The surface this nanobody covered was a patch of helix and loop on a DUF952 domain-containing protein from Tremellomycetes, where leucines, phenylalanines and glycines lay among charged and polar side chains.

The target's sequence was: MSQSPEYVYKVFPSASVDSRIEGKANRGHRFYFPQPIPASHEFFLCENDLQDGFVHMSTAEQVPGVLNRYFGDVPSVSILRIDYGRLSAFKRVTWDQASNGEKYPHLHGFLEGESVDSFKEIEKGQNPTWDASLKTISDWLK

The nanobody began as: DVQLQASGGGSVQAGGSLRLSCVASQNISTFNSMGWYRQVPGSQRERVALIALGLTLYAGSVEGRFTISRDNAKNSIYLQMNNLKPEDSAVYYCRAFVGREYWGQGTQVTVSS

Structure prediction before any mutation:
């Protein structure tokens, strides 16, 4: 009945830029946010988030597939762990079926620091997939 | 399912104007995004204009010349194209995202010098 995981996750590539600012000079730069993250901090909209009109997120189980399928050619990512209860209490999240048959969480608004539990940055290194790097955060990614 | 009907294409001389229309089969007030894309044969479709998350965005090549607008009462979006250039010649497609993406049939725009 309920799709209520404790956490959902948002991945930012090291080369991401805020898609609201097309054609500007920030291409290829590592994404930075203040630490500690202010509660009102508004996170970047990735290109697909803007194009589709919602923030794409993932469950813990979906993160490895997302990284290996879509982030294979970036050197590092930042992964936000988001408190789902806190997020969904104040913002609309839907669970929509993708072409692979799985349902993914979609945030219909902007992701803000208030909802973020913690984050990790991992590098792909010389590995052909993200699997080795994901092992270093396996206790956190649950 | 959602159907999108695009219209308003045609031939025009450089410097001229055209207005494209896209009518949806459902109430667009609930759509996540709507926008216009264009494609020249042999190239990938490129985003021209977008309405999403309360924002209106344009490709750099059309900014200042094209205007996207929305009329919820008519379930429609429009693309007003002013000061057209030969490089604007393409098939223009309407796209919407609501649960999944939907594409309209293209409408040809041809700008002659």
């Amino acid at each position: 009945m309920s799709q209520s995981p404790e956490y959902v996750y948002k991945v930012f590539p090291s080369a991401s830029v805020d898609s609201r600012i097309e054609g500007k000079a920030n291409r290829g730069h590592r994404f930075y946010f203040p630490q500690p993250i202010p509660a009102s901090h508004e996170f970047f909209l990735c290109e697909n988030d803007l194009q589709d009109g919602f923030v794409h997120m993932s469950t813990a189980e979906q993160v490895p597939g997302v990284l290996n399928r879509y982030f294979g050619d970036v050197p590092s990512v930042s992964i936000l762990r988001i408190d789902y209860g806190r997020l969904s209490a104040f913002k609309r999240v839907t669970w929509d079926q993708a072409s692979n048959g799985e349902k993914y969480p979609h945030l219909h608004g902007f992701l803000e620091g208030e909802s973020v539990d913690s984050f990790k940055e991992i590098e792909k290194g010389q590995n052909p997939t993200w699997d080795a790097s994901l092992k270093t955060i396996s206790d956190w990614l649950k | 399912d959602v159907q999108l009907q695009a219209s308003g294409g045609g031939s025009v001389q450089a410097g001229g104007s055209l207005r494209l229309s896209c009518v949806a089969s459902q109430n667009i007030s609930t759509f996540n995004s709507m926008g216009w894309y264009r494609q020249v044969p042999g190239s990938q479709r490129e985003r021209v204009a977008l309405i999403a998350l309360g924002l209106t965005l344009y490709a750099g090549s059309v900014e200042g010349r094209f205007t996207i607008s929305r009329d919820n009462a008519k379930n429609s979006i429009y693309l007003q194209m002013n000061n057209l250039k030969p490089e604007d010649s393409a098939v223009y497609y309407c796209r919407a995202f609501v649960g999944r993406e939907y594409w309209g049939q293209g409408t040809q725009v041809t700008v002659s010098s």

All structures and effects described here were computed, and none was measured by experiment. Residues were numbered sequentially along each chain, with no antibody numbering scheme. Each candidate was made from, and compared with, the best design so far, called the parent sequence.

In the starting model, the nanobody's CDR2 supplied nonpolar contacts. Its Leu50, Ala52 and Leu57 gathered around the target's own Leu50, its Leu53 lay against target Leu45, Gly53 and Gly109, and its Leu55 met target Arg20. Ser33 of CDR1 and Arg95 of CDR3 engaged target Gln51, while Phe97 of CDR3 rested on target Asp52 and Phe54.

The first candidate carried Ser33Lys/Ala52Val/Leu53Ser/Phe97Arg, and it ranked far lower than the start. No reliable binding pose emerged. The mutations spanned all three CDRs, replacing a serine that hydrogen-bonded to the backbone of target Gln51, enlarging an alanine beside target Leu50, and making two nonpolar contact residues polar. Any of these could have done the damage.

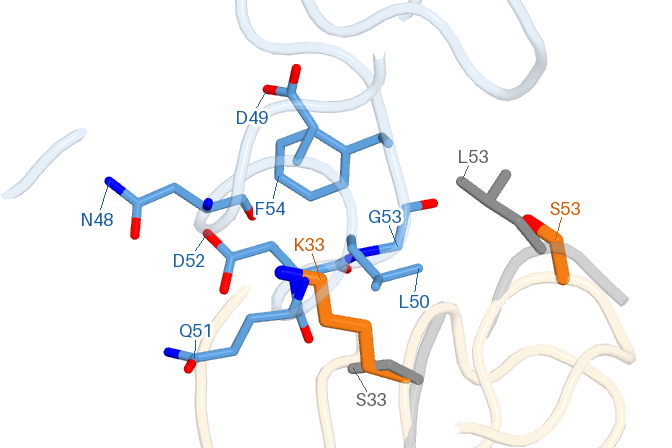
Leu53Ser and Ser33Lys overlaid on the parent's pose near target Gln51, Asp52 and Gly53, with old side chains in gray, new ones in orange and target residues in blue. Only one of the repeated predictions is pictured each time, with dashes for its possible hydrogen bonds; some don't hold up in repeat predictions, and the text doesn't count them.

Leu57Thr, in CDR2, was predicted to be neutral. Threonine touched target Leu50 as leucine had, so a shorter, partly polar side chain seemed able to do about the same job. The starting design remained the parent sequence.

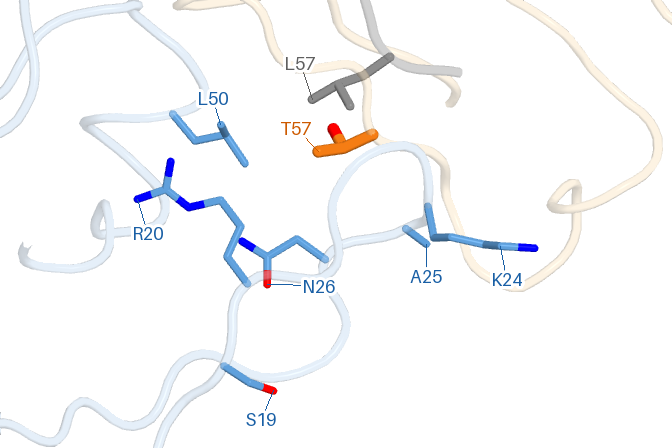
Leu57Thr with target Ser19, Arg20 and Leu50 among the surrounding residues.

With Leu57Val, predicted affinity rose, and this candidate became the parent sequence. Valine also lay against target Leu50, so the contacts alone did not explain the gain. Valine has nearly the shape of threonine, with a methyl in place of the hydroxyl, which suggested that the site preferred a side chain both compact and fully nonpolar.

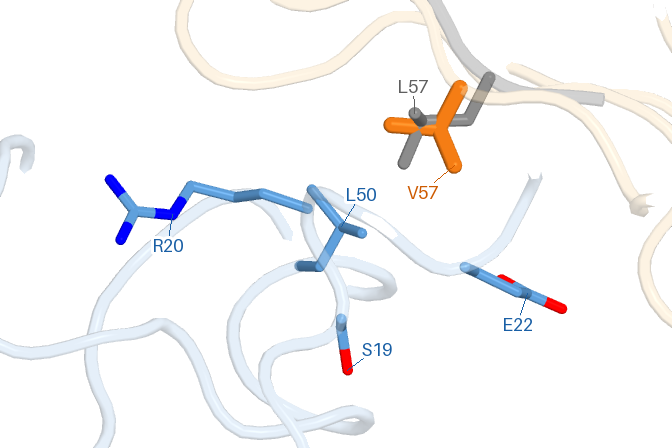
Leu57Val beside target Ser19, Arg20, Glu22 and Leu50.

Arg95Thr, in CDR3, ranked lower and was set aside. Arginine had lain along target Gln51, hydrogen-bonded to its backbone and formed a salt bridge with target Asp52. The much shorter threonine made no lasting contact with the target. Nanobody Glu101 picked up a hydrogen bond to target Gln51, but apparently this could not make up the loss.

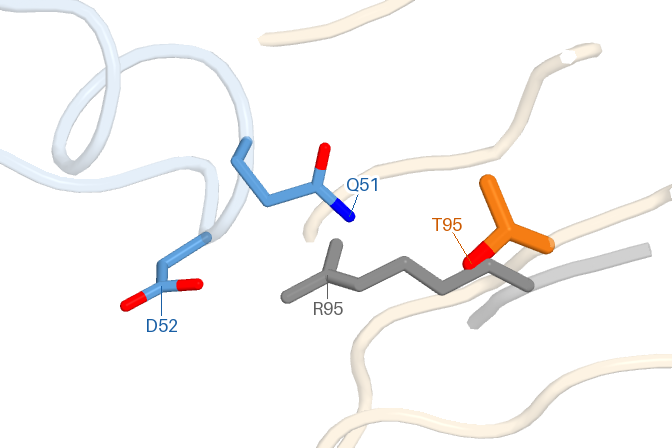
Arg95Thr with target Gln51 and Asp52.

The CDR2 mutation Leu53Ile was predicted to be strongly deleterious. In the parent sequence, leucine had rested on target Leu45 and Gly53, whereas the isoleucine candidate could not be placed on the target with confidence. The two side chains are isomers, but isoleucine branches closer to the backbone, and that shape may have fitted poorly here.

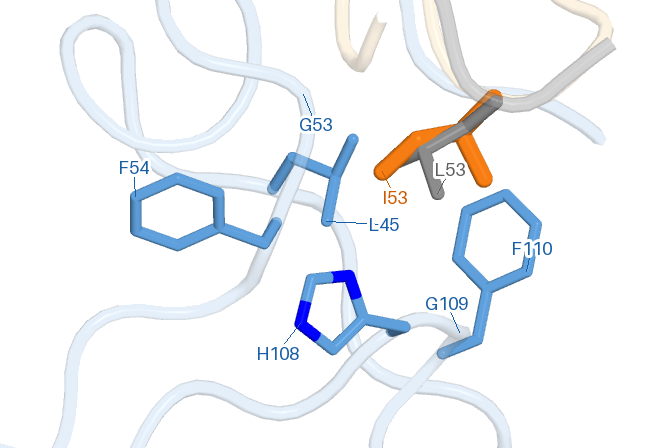
Leu53Ile near target Leu45, Gly53, Phe54 and Gly109.

Ser33Ala/Leu53Phe/Phe97Tyr/Val98Ile ranked higher, and all four mutations passed into the parent sequence. The most visible change was in CDR2. Phenylalanine kept leucine's contacts with target Leu45 and Gly53 and also reached target Asp49, Leu50, Phe54, Val55, Gly109 and Phe110. Glycines leave the backbone accessible, and a flat ring can lie closely against such a surface.

In CDR1, Ala33 gave up serine's hydrogen bond and sat against target Asp52. In CDR3, Tyr97 kept the contacts with target Asp52 and Phe54, and Ile98, like the valine before it, had no persistent partner on the target. The new ring at position 53 was a plausible source of the gain, but no candidate isolated its share.

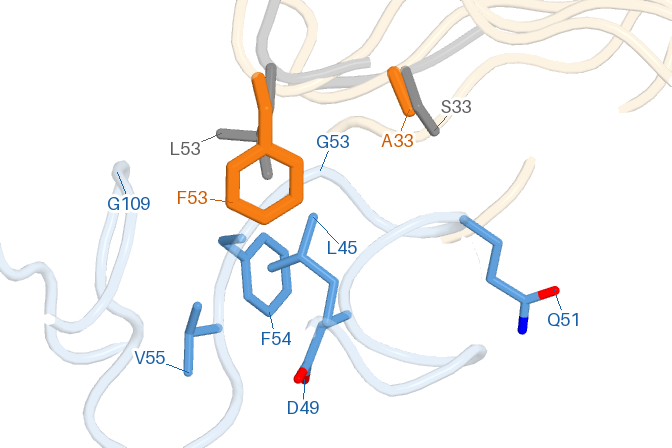
Leu53Phe and Ser33Ala with target Leu45, Asp49, Gln51, Gly53, Phe54, Val55 and Gly109.

Phe53Tyr made predicted affinity fall sharply. The broad contacts of phenylalanine gave way to a model with no dependable pose. Tyrosine adds only a hydroxyl, so the pocket may have lacked either room for that group or a hydrogen-bonding partner to compensate for burying it.

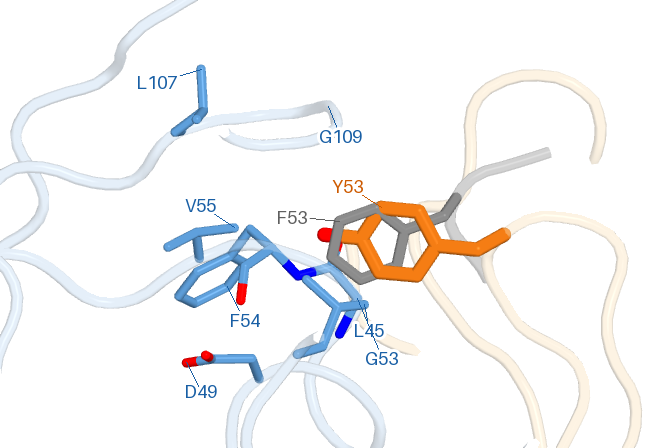
Phe53Tyr among target Leu45, Asp49, Val55, Leu107 and Gly109.

Phe53Trp ranked far lower as well. Again the binding arrangement was uncertain, leaving no new contacts to interpret. The double ring was perhaps too large for the space between target Leu45, Gly53 and Gly109. Being aromatic was evidently not enough, and phenylalanine stayed.

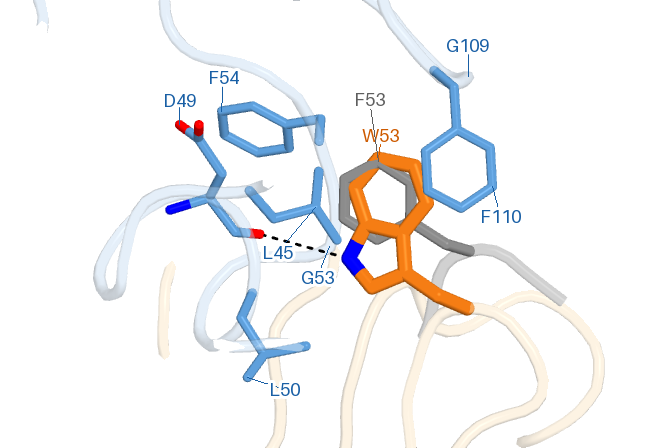
Phe53Trp with target Leu45, Asp49, Gly53, Gly109 and Phe110.

Leu50Tyr, in the nanobody's CDR2, was predicted to be deleterious. Leucine had touched target Leu50, while tyrosine instead leaned on target Gln51 and hydrogen-bonded to its backbone. Meanwhile, nanobody Ala33 lost contact with target Asp52. The bulky ring may have gained its hydrogen bond at the expense of the surrounding fit.

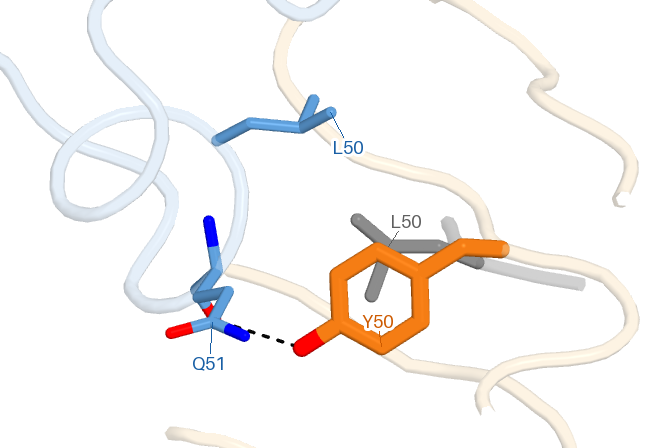
Nanobody Leu50Tyr opposite target Leu50 and Gln51.

Leu50Ile, at the same position, raised predicted affinity and was carried forward. Isoleucine held on to target Leu50 and added target Gln51. Nearby, nanobody Val57 now reached target Arg20, although nanobody Phe53 no longer touched target Leu50. This looked like a favorable resettling of the nonpolar cluster. The same exchange had been very costly at position 53, so how conservative a mutation was depended on where it sat.

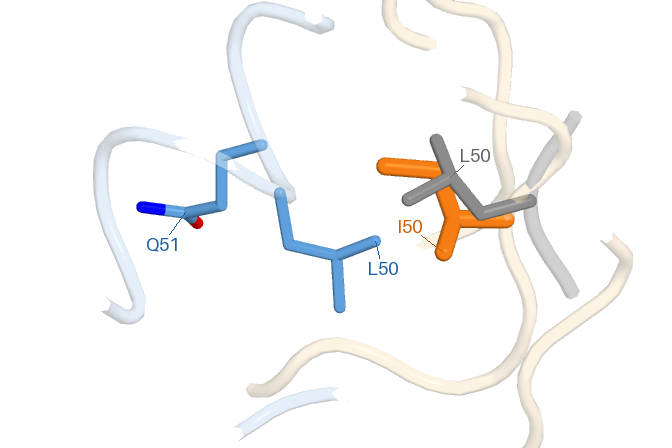
Nanobody Leu50Ile opposite target Leu50 and Gln51.

The Val57Thr candidate ranked far lower than this new parent sequence. Valine had contacted target Arg20 and Leu50, and threonine retained only the leucine. An arginine has a hydrocarbon stretch that a methyl group can rest against, and the hydroxyl probably suited it less. Threonine had been neutral earlier, but that comparison was with leucine, in a design where position 57 did not yet touch target Arg20.

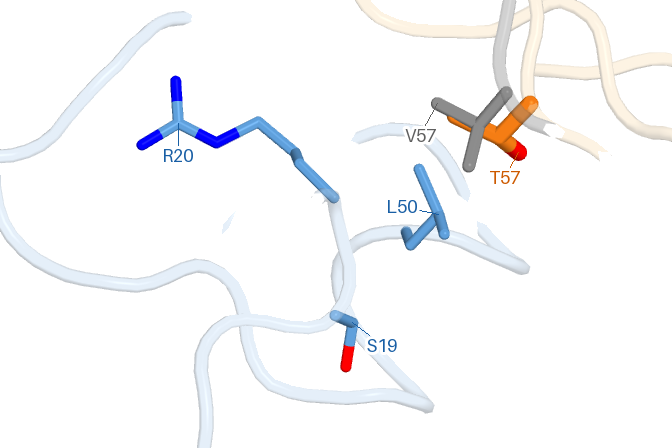
Val57Thr with target Ser19, Arg20 and Leu50.

With Ile50His, predicted affinity fell. Histidine preserved the contacts with target Leu50 and Gln51 and added a hydrogen bond to the backbone of that leucine, but nanobody Ala33 came away from target Asp52. Tyrosine had made a similar trade, which strengthened the inference that a polar ring here disturbed neighboring packing by more than a hydrogen bond could repay.

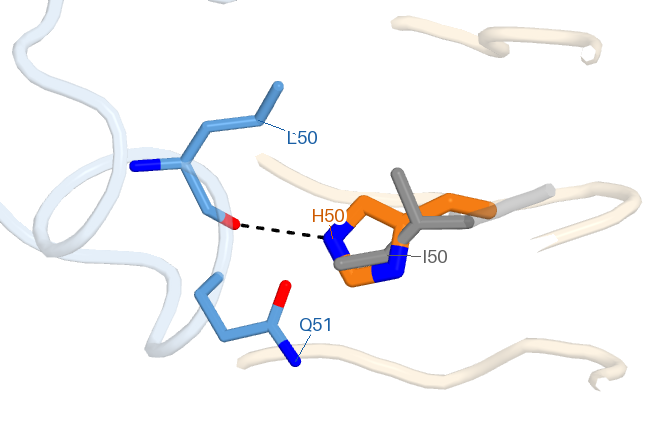
Ile50His beside target Leu50 and Gln51.

In CDR3, Tyr97Met ranked lower than the parent sequence. Methionine met target Asp52 and Phe54 just as tyrosine had, so the contact partners offered no explanation. Possibly a rigid ring lay better against the target's phenylalanine than a flexible chain could.

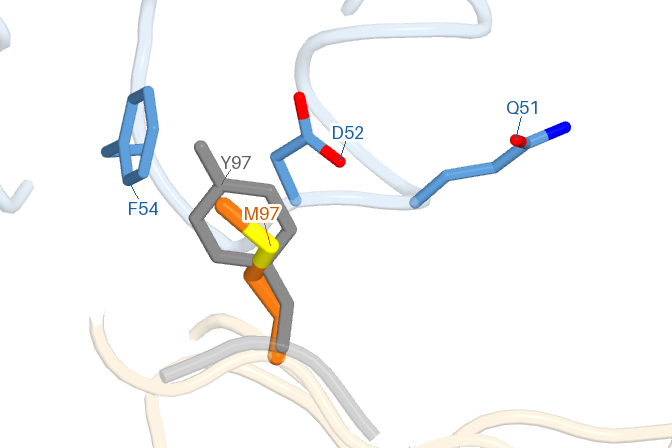
Tyr97Met with target Gln51, Asp52 and Phe54.

Tyr97Asn was also predicted to be deleterious. Asparagine stayed against target Asp52 and hydrogen-bonded to it, and nanobody Arg47 in the framework gained a salt bridge with target Glu22. The contact with target Phe54 disappeared, however. Together with the methionine result, this suggested that aromatic packing mattered more here than extra polar bonds, and tyrosine was retained.

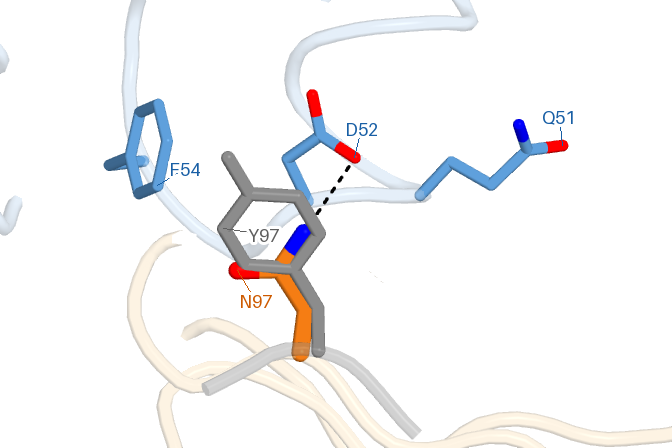
Tyr97Asn near target Gln51, Asp52 and Phe54.

Arg95Ser brought a large fall in predicted affinity. Arginine had gripped target Gln51 and Asp52, and with serine the model settled on no convincing complex. Like threonine, serine is short and uncharged, and it presumably could replace neither the reach nor the salt bridge.

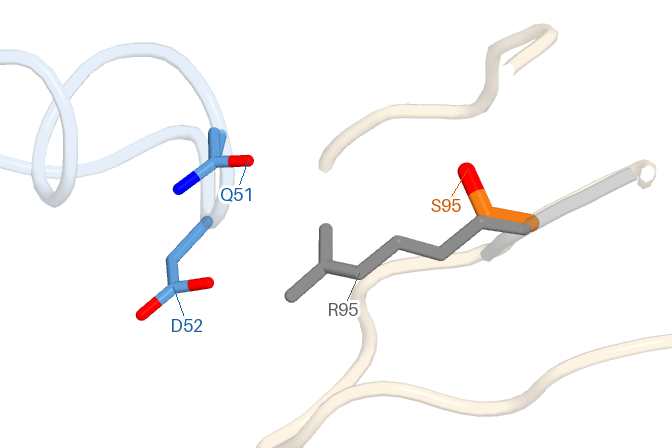
Arg95Ser overlaid on the parent's pose, with target Gln51 and Asp52.

Arg95Lys, too, ranked far lower. Lysine kept the salt bridge with target Asp52 but lost both the packing against target Gln51 and the hydrogen bond to its backbone. Positive charge alone therefore seemed insufficient. Arginine's flat guanidinium group can donate hydrogen bonds in several directions, which likely let it serve both target residues at once.

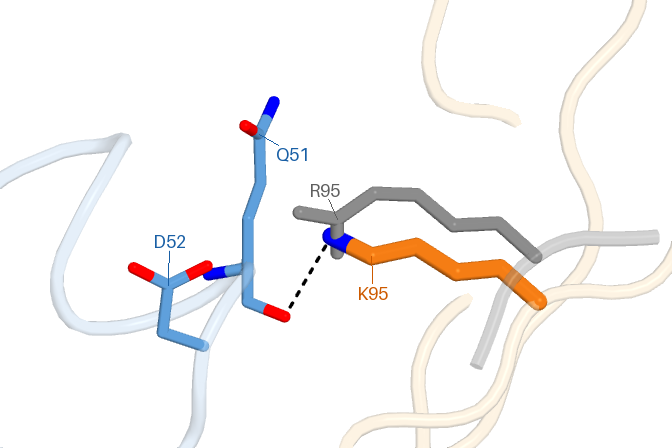
Arg95Lys beside target Gln51 and Asp52.

Back in CDR2, Val57Asn was predicted to be strongly deleterious. Asparagine still touched target Leu50 but, like threonine, missed target Arg20. The changes also spread, as nanobody Ile50 lost target Leu50 and nanobody Arg95 stopped packing against target Gln51. A polar amide at this spot appeared to loosen the wider interface.

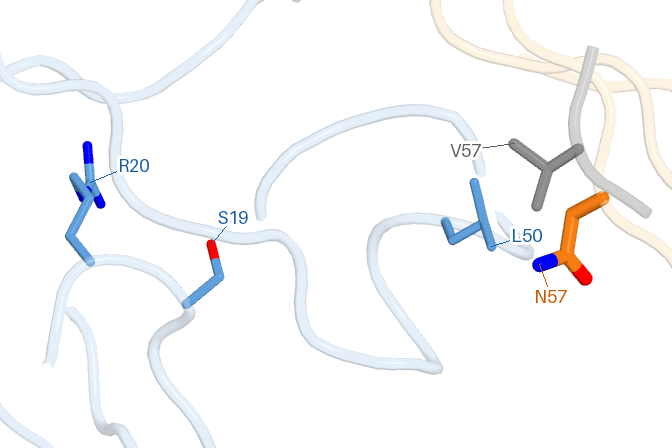
Val57Asn with target Ser19, Arg20 and Leu50.

The best design overall was therefore the parent sequence established by Leu50Ile. It carried Ser33Ala/Leu50Ile/Leu53Phe/Leu57Val/Phe97Tyr/Val98Ile, ranked far higher than the start, and had a confidently predicted interface.

Its sequence was: DVQLQASGGGSVQAGGSLRLSCVASQNISTFNAMGWYRQVPGSQRERVAIIAFGLTVYAGSVEGRFTISRDNAKNSIYLQMNNLKPEDSAVYYCRAYIGREYWGQGTQVTVSS

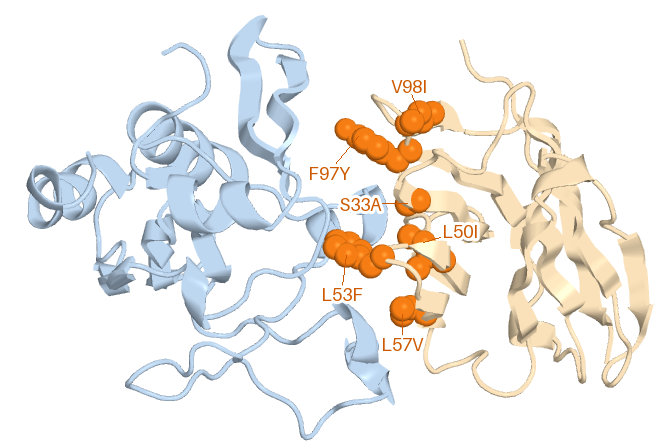
The whole final complex, with the target in pale blue, the nanobody in pale orange and the side chains that differ from the start as orange spheres.

Taken together, the predictions favored a closely fitted nonpolar CDR2 alongside a polar anchor in CDR3. In CDR2, that meant phenylalanine at position 53, in the pocket around target Leu45, Gly53, Val55 and Gly109; isoleucine at 50, against target Leu50 and Gln51; and valine at 57, against target Arg20 and Leu50. In CDR3, it meant arginine at 95 to hold both target Gln51 and Asp52, and an aromatic ring at 97 over target Asp52 and Phe54.

Around that core, the final model had hydrogen bonds from nanobody Asn32, Tyr37 and the Gly60 backbone to target His108, Gln51 and Glu22, respectively, and a salt bridge from nanobody Arg47 to target Glu47. These positions were never varied, and nanobody Ala33 and Ile98 were never tested alone.

The predictions argued against isoleucine, tyrosine or tryptophan at nanobody position 53, polar rings at 50, polar replacements for valine at 57, removing the ring at 97, and replacing the arginine at 95, even with lysine. On this surface, they favored keeping a close fit over gaining a hydrogen bond at its expense.